Mutating a nanobody against a bacterial cyclophilin-like protein

The target is a bacterial cyclophilin-like domain-containing protein: MKDIILHIGDRKIPAVLNDTVAAKDFETRLPFHTAGYDSGIDYCCTAKEGKSDPNERQAGWKNGDINLAGGWFALLYAGEEGSKAYEDLMIIGRLEDVNDLKGLPKAIEITVTAAD

The starting binder is a nanobody of 121 residues: QVQLVESGGGLVQPGGSLRLSCAASGFLFHHYTMNWVRQPPGKGLEWVSDINLMTGETTYVDSVEGRFTIIRDNDKKMVYLQMTSLKTEDTAVYYCAKDKSRESPGEFDHEGQGTQVTVSS

Modelled complex:
Amino acid sequence: MKDIILHIGDRKIPAVLNDTVAAKDFETRLPFHTAGYDSGIDYCCTAKEGKSDPNERQAGWKNGDINLAGGWFALLYAGEEGSKAYEDLMIIGRLEDVNDLKGLPKAIEITVTAAD
Amino acid sequence: QVQLVESGGGLVQPGGSLRLSCAASGFLFHHYTMNWVRQPPGKGLEWVSDINLMTGETTYVDSVEGRFTIIRDNDKKMVYLQMTSLKTEDTAVYYCAKDKSRESPGEFDHEGQGTQVTVSS
């Protein structure tokens, strides 16, 4: 488990990476810079695909989960109740408090750093 | 389970119009590019059009540009192909197909079962 910070404008949003292969690979890419958009269920930001273990893919998410799959770094903030229908997720971590995303504009830029 | 289900095919006369539908489920729809591909009788697959479901940006093969329009409805997880000025050479089975990832354009991981379009007088 690795503590990280998402820097979005003036906000410093704490999150944690899990121990999946994709999360450990993503850790090697910090500081990570990207940009994305609010879709209504996630902020989906572009990301190059990295090393992953297909056996760690899952169906469904909990709001606050961070998904790294399909070329996207996605901050999933809504839709968890019906999310089991979505079967190809690679959850690499989660926000400590999903409410830290409230009030952000539709388009964002993110820098992700280690929290030390 | 990712599923793609095409419908709306049929028999039309040259110069006619037809609208194909693709119902999608099982994946984060807005993350992907969706495609229409077709297989004319006795021939291989031909790519027709795509749409980036995040941005709404579209591209078309030259032979259909100006006649076909690809349309998204992200709320209903639907993609459509509005076809006008149909020609006999547009006769094919039409499939919708999902790109594997944002970084693998034109590399499909799922296709539907297809819908037949026949253009004849």

The site runs across the target's strands and loops, taking in hydrophobic W61, Y86 and L89, polar S39 and D42, the stretch from G70 to W72, and charged K48 and E49. All structures and binding outcomes here are computed, not measured. Numbering is sequential along each chain and follows no antibody scheme. Each trial mutates the reference, the best design so far, and is compared with it.

Is Y32W with S101D an upgrade over the starting design? No, it is a large predicted downgrade. Binder Y32 and S101 originally rest against target G70, and the serine hydrogen-bonds to target E49. The variant cannot be placed reliably. Aspartate may repel E49, or tryptophan may crowd the loop, but their effects cannot be separated.

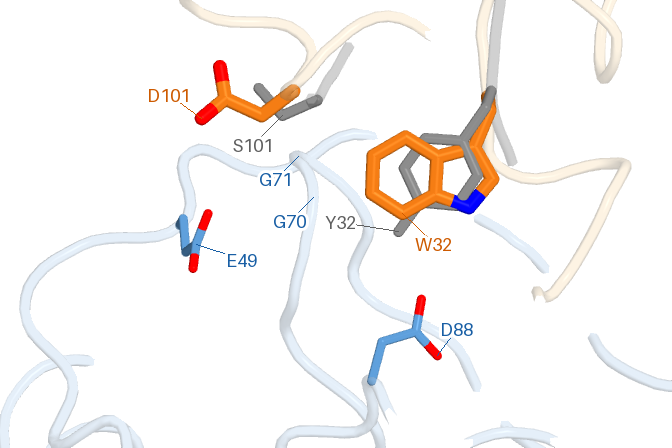
Y32W and S101D with target E49, G70, G71 and D88, showing old side chains in gray, new ones in orange and target residues in blue. In every panel, a dashed line is a polar contact in that particular model; only those that persist from model to model count as bonds in the text.

What is the expected effect of S101I? It is expected to diminish binding greatly, and no dependable bound structure emerges. Isoleucine lacks the hydroxyl that bonds to target E49, and its branched side chain may be too bulky beside target G70.

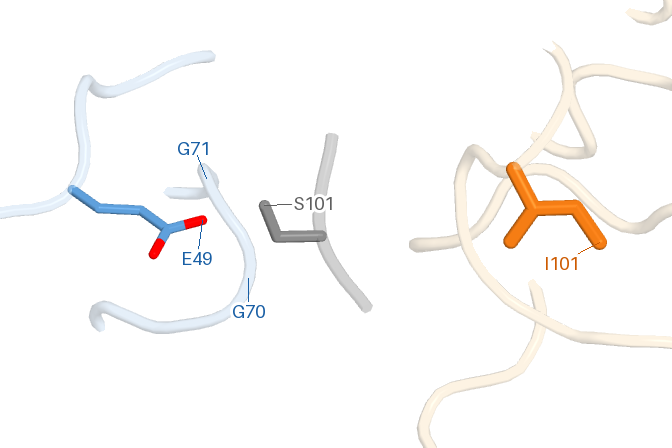
S101I laid onto the earlier design's pose, with target E49, G70 and G71.

Would you agree that G56L makes a better binder? Yes, it is predicted to bind better, and it becomes the reference. Neither glycine nor leucine here keeps a lasting contact with the target. Nearby, binder L53 gains contact with target W72, while binder M54 leaves target C44. The benefit may come indirectly, from a reshaped binder loop.

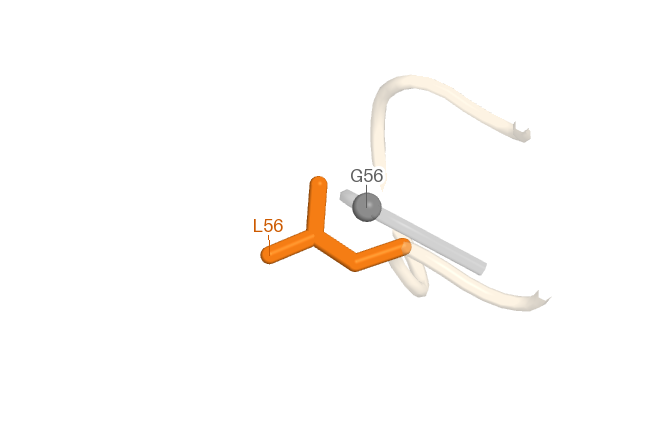
G56L, with no target residue close enough to be drawn.

Does S101T with R102F improve on the reference? No, modelled binding falls sharply, and the variant's placement is uncertain. In the reference, binder R102 lies against target T46, G71 and W72 and hydrogen-bonds to the backbone of A47, G70 and G71. Phenylalanine cannot supply the side-chain bonds. Threonine keeps a hydroxyl but adds a methyl near target G70, so either mutation could contribute.

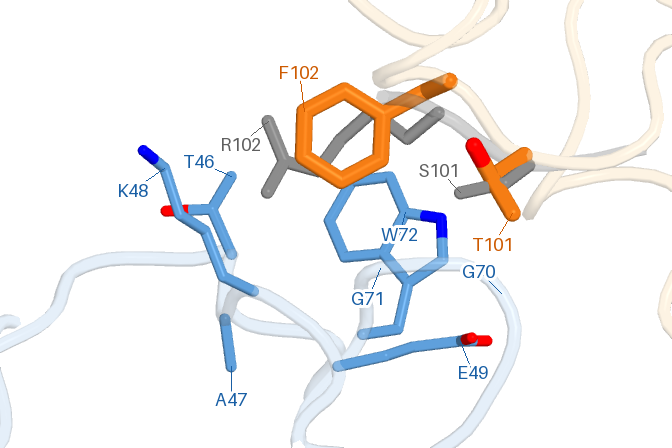
S101T and R102F with target T46 to E49 and G70 to W72.

How is G26L expected to affect binding? It is predicted to weaken it severely. Binder G26 only grazes target A85, Y86 and E87 in this reference, while leucine settles against A85. That contact does not explain the loss; perhaps the binder loop needs a backbone shape that glycine adopts more easily.

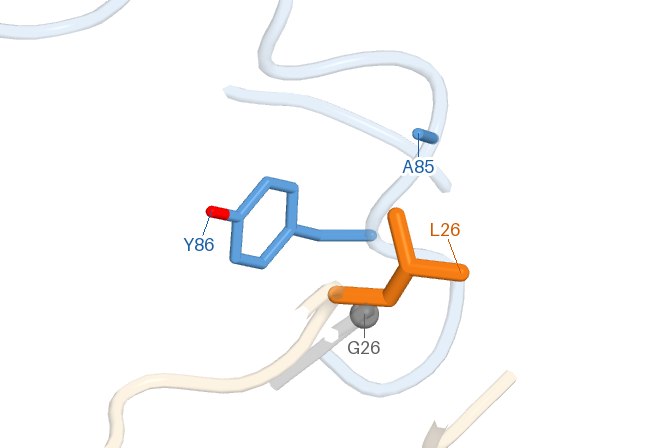
G26L with target A85 and Y86.

Is it fair to call the E103D variant a better binder? No, it is predicted to be about equal, and the reference stays. The shorter aspartate gives up contact with target K48 but keeps the hydrogen bond to the backbone of target E49. Both acids sit near the negative charge of E49, so the chemistry changes little.

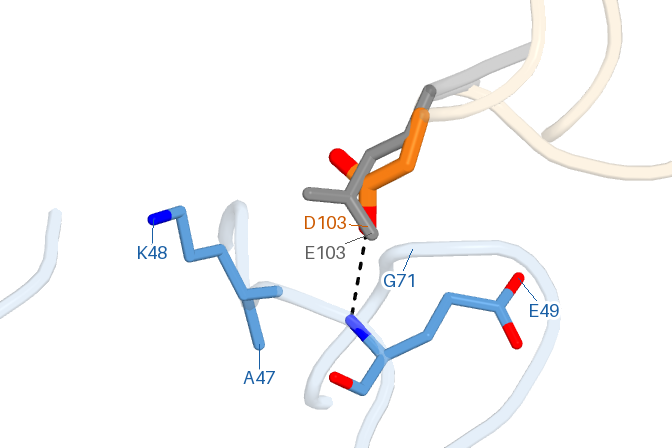
E103D with target A47, K48, E49 and G71.

Is E103W an upgrade? No, it is a computed downgrade. Tryptophan removes the like-charge pairing with target E49, spreads over target T46, A47 and K48, and bonds to the backbone of A47 instead of E49. Meanwhile, binder R102 loses its bonds to the backbone of target A47 and G71, which may cost more than the added surface gains.

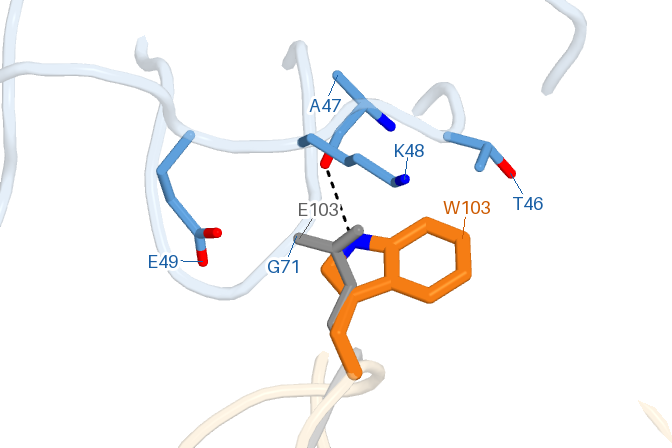
E103W with target T46 to E49 and G71.

What should we expect from L53P with E103D? The pair is expected to enhance binding greatly, and both join G56L in the reference. Binder residue 53 leaves target W72 and, as proline, just brushes target Y37. Binder D103 retains the glutamate's contacts with target K48 and E49. Elsewhere, binder L28 gains contact with target L89, and binder R102 loses its bond to target A47. Since E103D alone is neutral, the gain probably comes from the proline, perhaps by stiffening its loop, or from the combination.

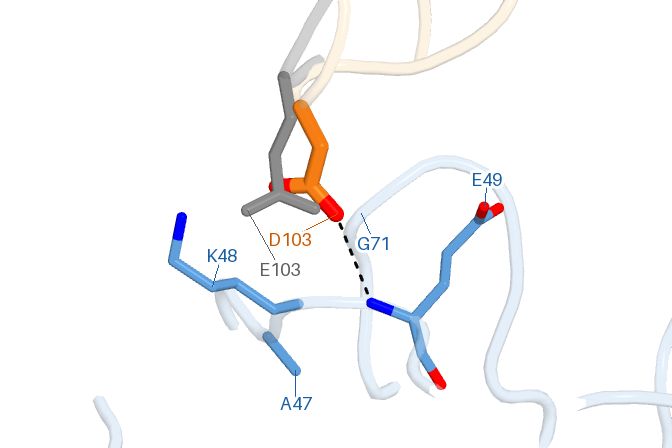
E103D with target A47, K48, E49 and G71.

Would you agree that L28F with P105K binds better? No, it is predicted to bind worse. Binder L28 nestles against target W61, Y86 and L89, and phenylalanine also reaches I41 and L76. Neither residue at binder position 105 steadily touches the target. Binder Q1 and H30 gain backbone bonds, but G26 loses its bond to target E87, and D103 loses its hold on target K48 and the E49 backbone. The ring may shift the binder, or losing proline may loosen the loop carrying D103.

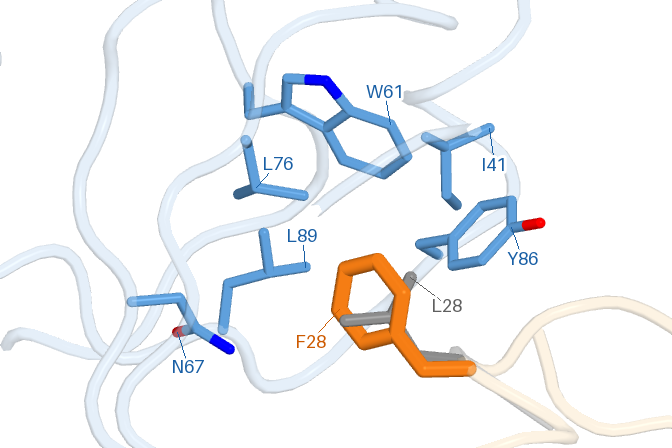
L28F with target I41, W61, L76, Y86 and L89.

Is H31I with S101L a step up? No, it is a large predicted step down, with no trustworthy model of the complex. Binder H31 hydrogen-bonds to target D42 and lies against C44 and W72, while binder S101 now bonds to the backbone of target G70. Both mutations replace a polar side chain with one that cannot hydrogen-bond.

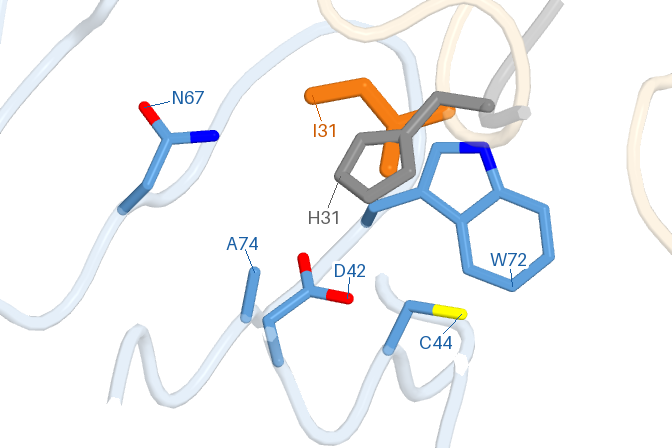
H31I with target D42, C44, N67, W72 and A74.

What is the expected effect of H31I alone? It is expected to diminish binding greatly, and again the binder has no clear placement. This mutation is therefore damaging without S101L. Histidine probably suits the spot because it offers both a polar nitrogen to target D42 and a flat ring to target W72.

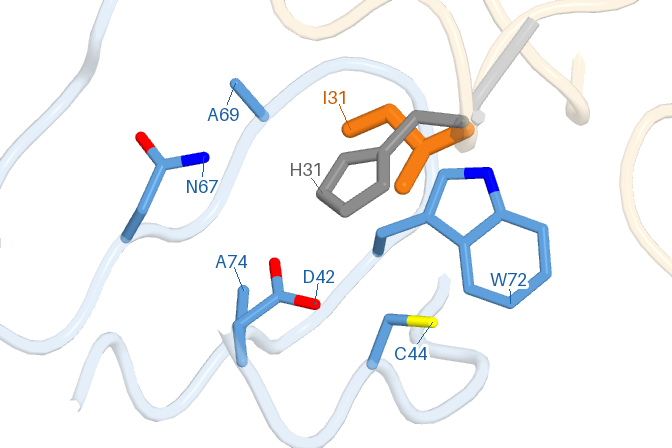
H31I with target D42, C44, N67, A69, W72 and A74.

Can L28I with S101R be called a better binder? No, it is computed to be far worse, and its contacts cannot be assigned with confidence. Isoleucine branches closer to the backbone than leucine and may fit poorly against target W61, Y86 and L89. Arginine is much larger than the serine beside target G70. Neither mutation is tested alone.

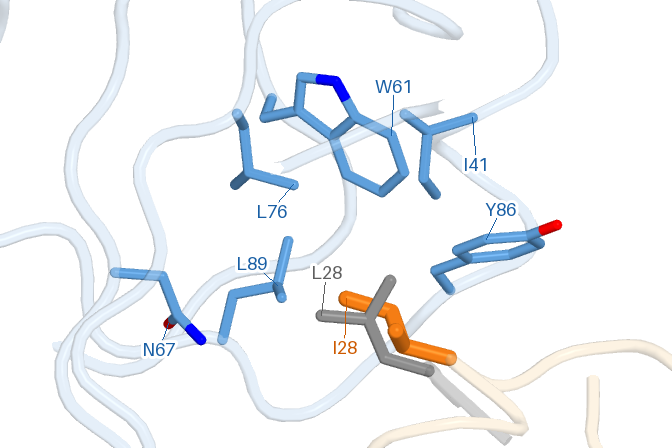
L28I with target I41, W61, L76, Y86 and L89.

Is R102P an upgrade over the reference? No, it is a large modelled downgrade. Proline touches target G71 and W72 but loses arginine's contact with target T46 and its bonds to the backbone of G70 and G71. Proline has no backbone NH or side-chain donor, which plausibly explains the missing bonds.

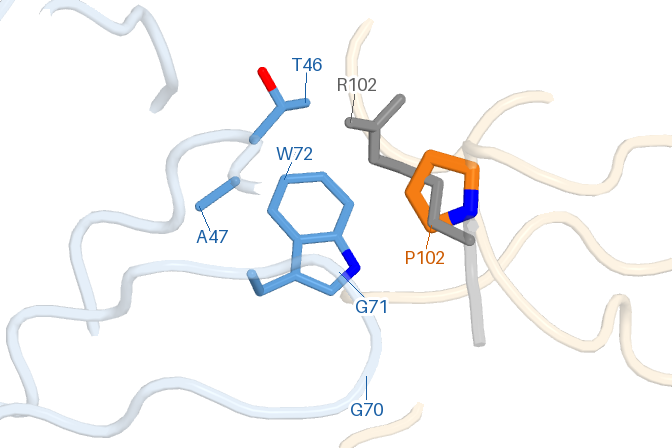
R102P with target T46, A47 and G70 to W72.

What are G26L and R102S together expected to do? They are expected to diminish binding. Leucine trades glycine's backbone bond with target E87 for contact with A85. Serine bonds to target G70 but loses T46, G71 and W72. The drop is milder than for G26L alone on an earlier reference, and the contacts do not show why.

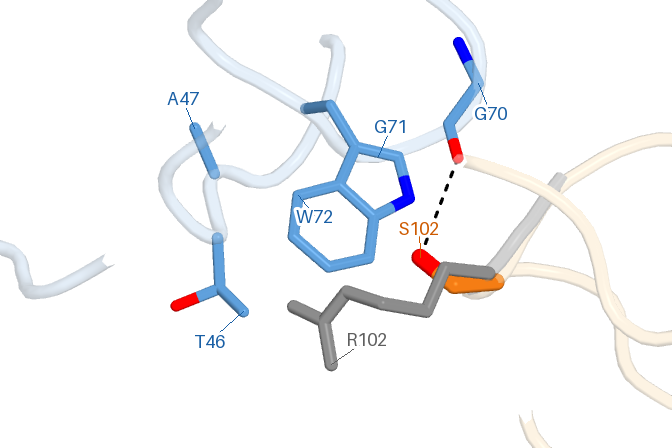
R102S with target T46, A47 and G70 to W72.

Would you agree that R102W binds better? No, it is predicted to bind far worse. Tryptophan preserves arginine's contacts and also leans on target G71, but neighboring binder D103 loses touch with target K48 and E49. The rigid ring may displace the loop in a way that flexible arginine does not.

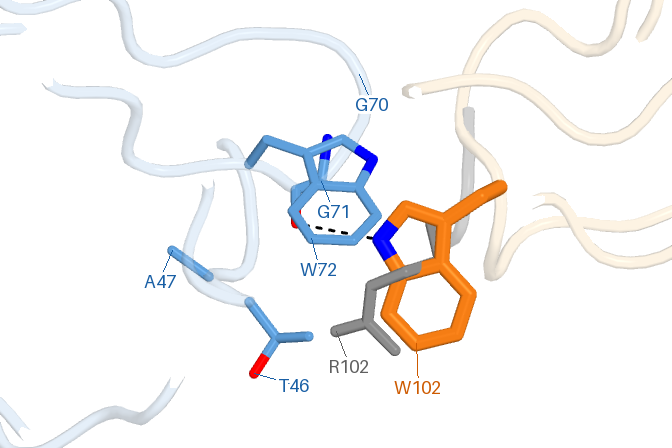
R102W with target T46, A47 and G70 to W72.

Is Y32L with R102T an improvement? No, predicted binding drops steeply. Leucine loses the tyrosine's contact with target G70. Threonine bonds to the G70 backbone but gives up target T46, G71 and W72. A new backbone bond between binder Q1 and target A85 apparently cannot offset these combined losses.

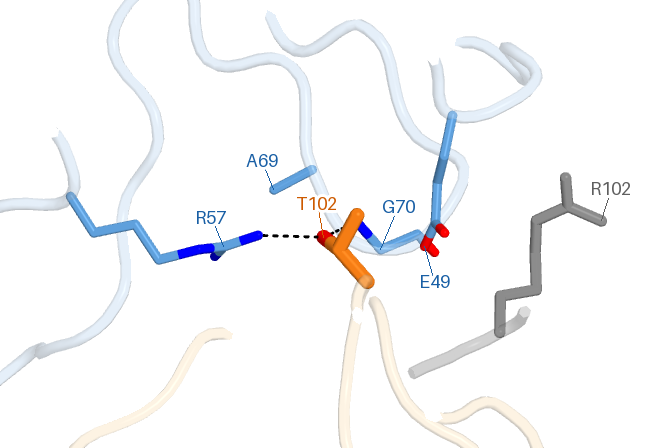
R102T, with the old binder laid onto the new pose, beside target E49, R57, A69 and G70.

What is the expected effect of L28W? It is expected to diminish binding greatly, and no reliable bound arrangement is found. Tryptophan is hydrophobic, but probably too large for the space leucine fills among target W61, Y86 and L89.

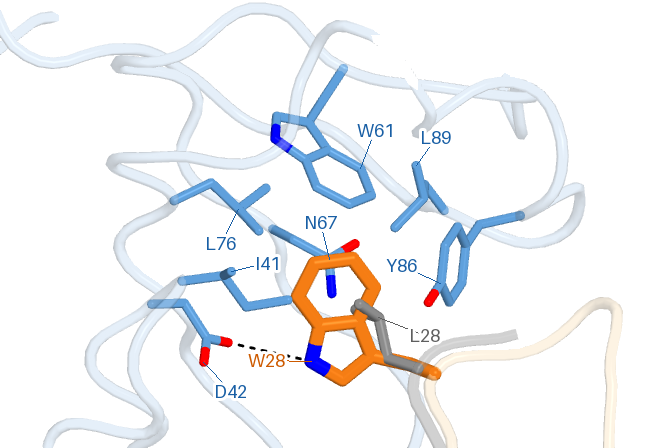
L28W with target I41, W61, L76, Y86 and L89.

The best design overall carries L53P, G56L and E103D, and is predicted to bind far better than the start, with a confidently modelled interface: QVQLVESGGGLVQPGGSLRLSCAASGFLFHHYTMNWVRQPPGKGLEWVSDINPMTLETTYVDSVEGRFTIIRDNDKKMVYLQMTSLKTEDTAVYYCAKDKSRDSPGEFDHEGQGTQVTVSS

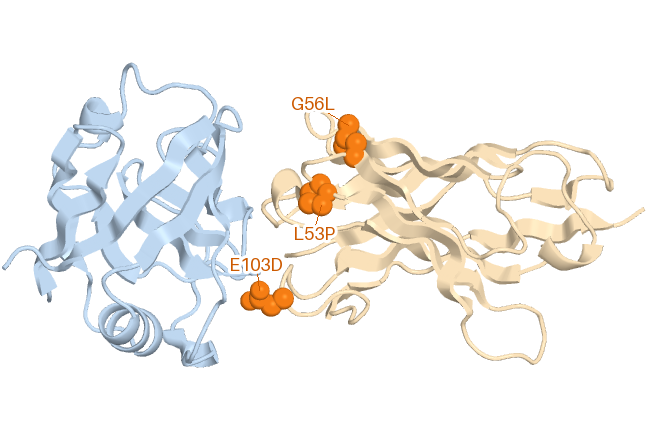
The final complex, with the target in pale blue, the binder in pale orange and the side chains of L53P, G56L and E103D as orange spheres.

What does this target want from a binder? The predictions favor keeping the central contacts: leucine at 28 against target W61, Y86 and L89, histidine at 31 for target D42 and W72, a small polar serine at 101 beside target G70, and arginine at 102 along target T46 and G70 to W72. They also favor glycine at 26 and either acid at 103. Binder Y32 touches target G70 but is never mutated alone, and binder H30, which bonds to target S39 and D42, is untested.

The predicted gains come with changes at the edge of the interface: leucine at 56, and proline at 53 together with aspartate at 103. The predictions argue against replacing the polar side chains at 31 and 101 with hydrophobic ones, and against large rings at 28, 102 or 103, where added contact can come at the expense of hydrogen bonds elsewhere.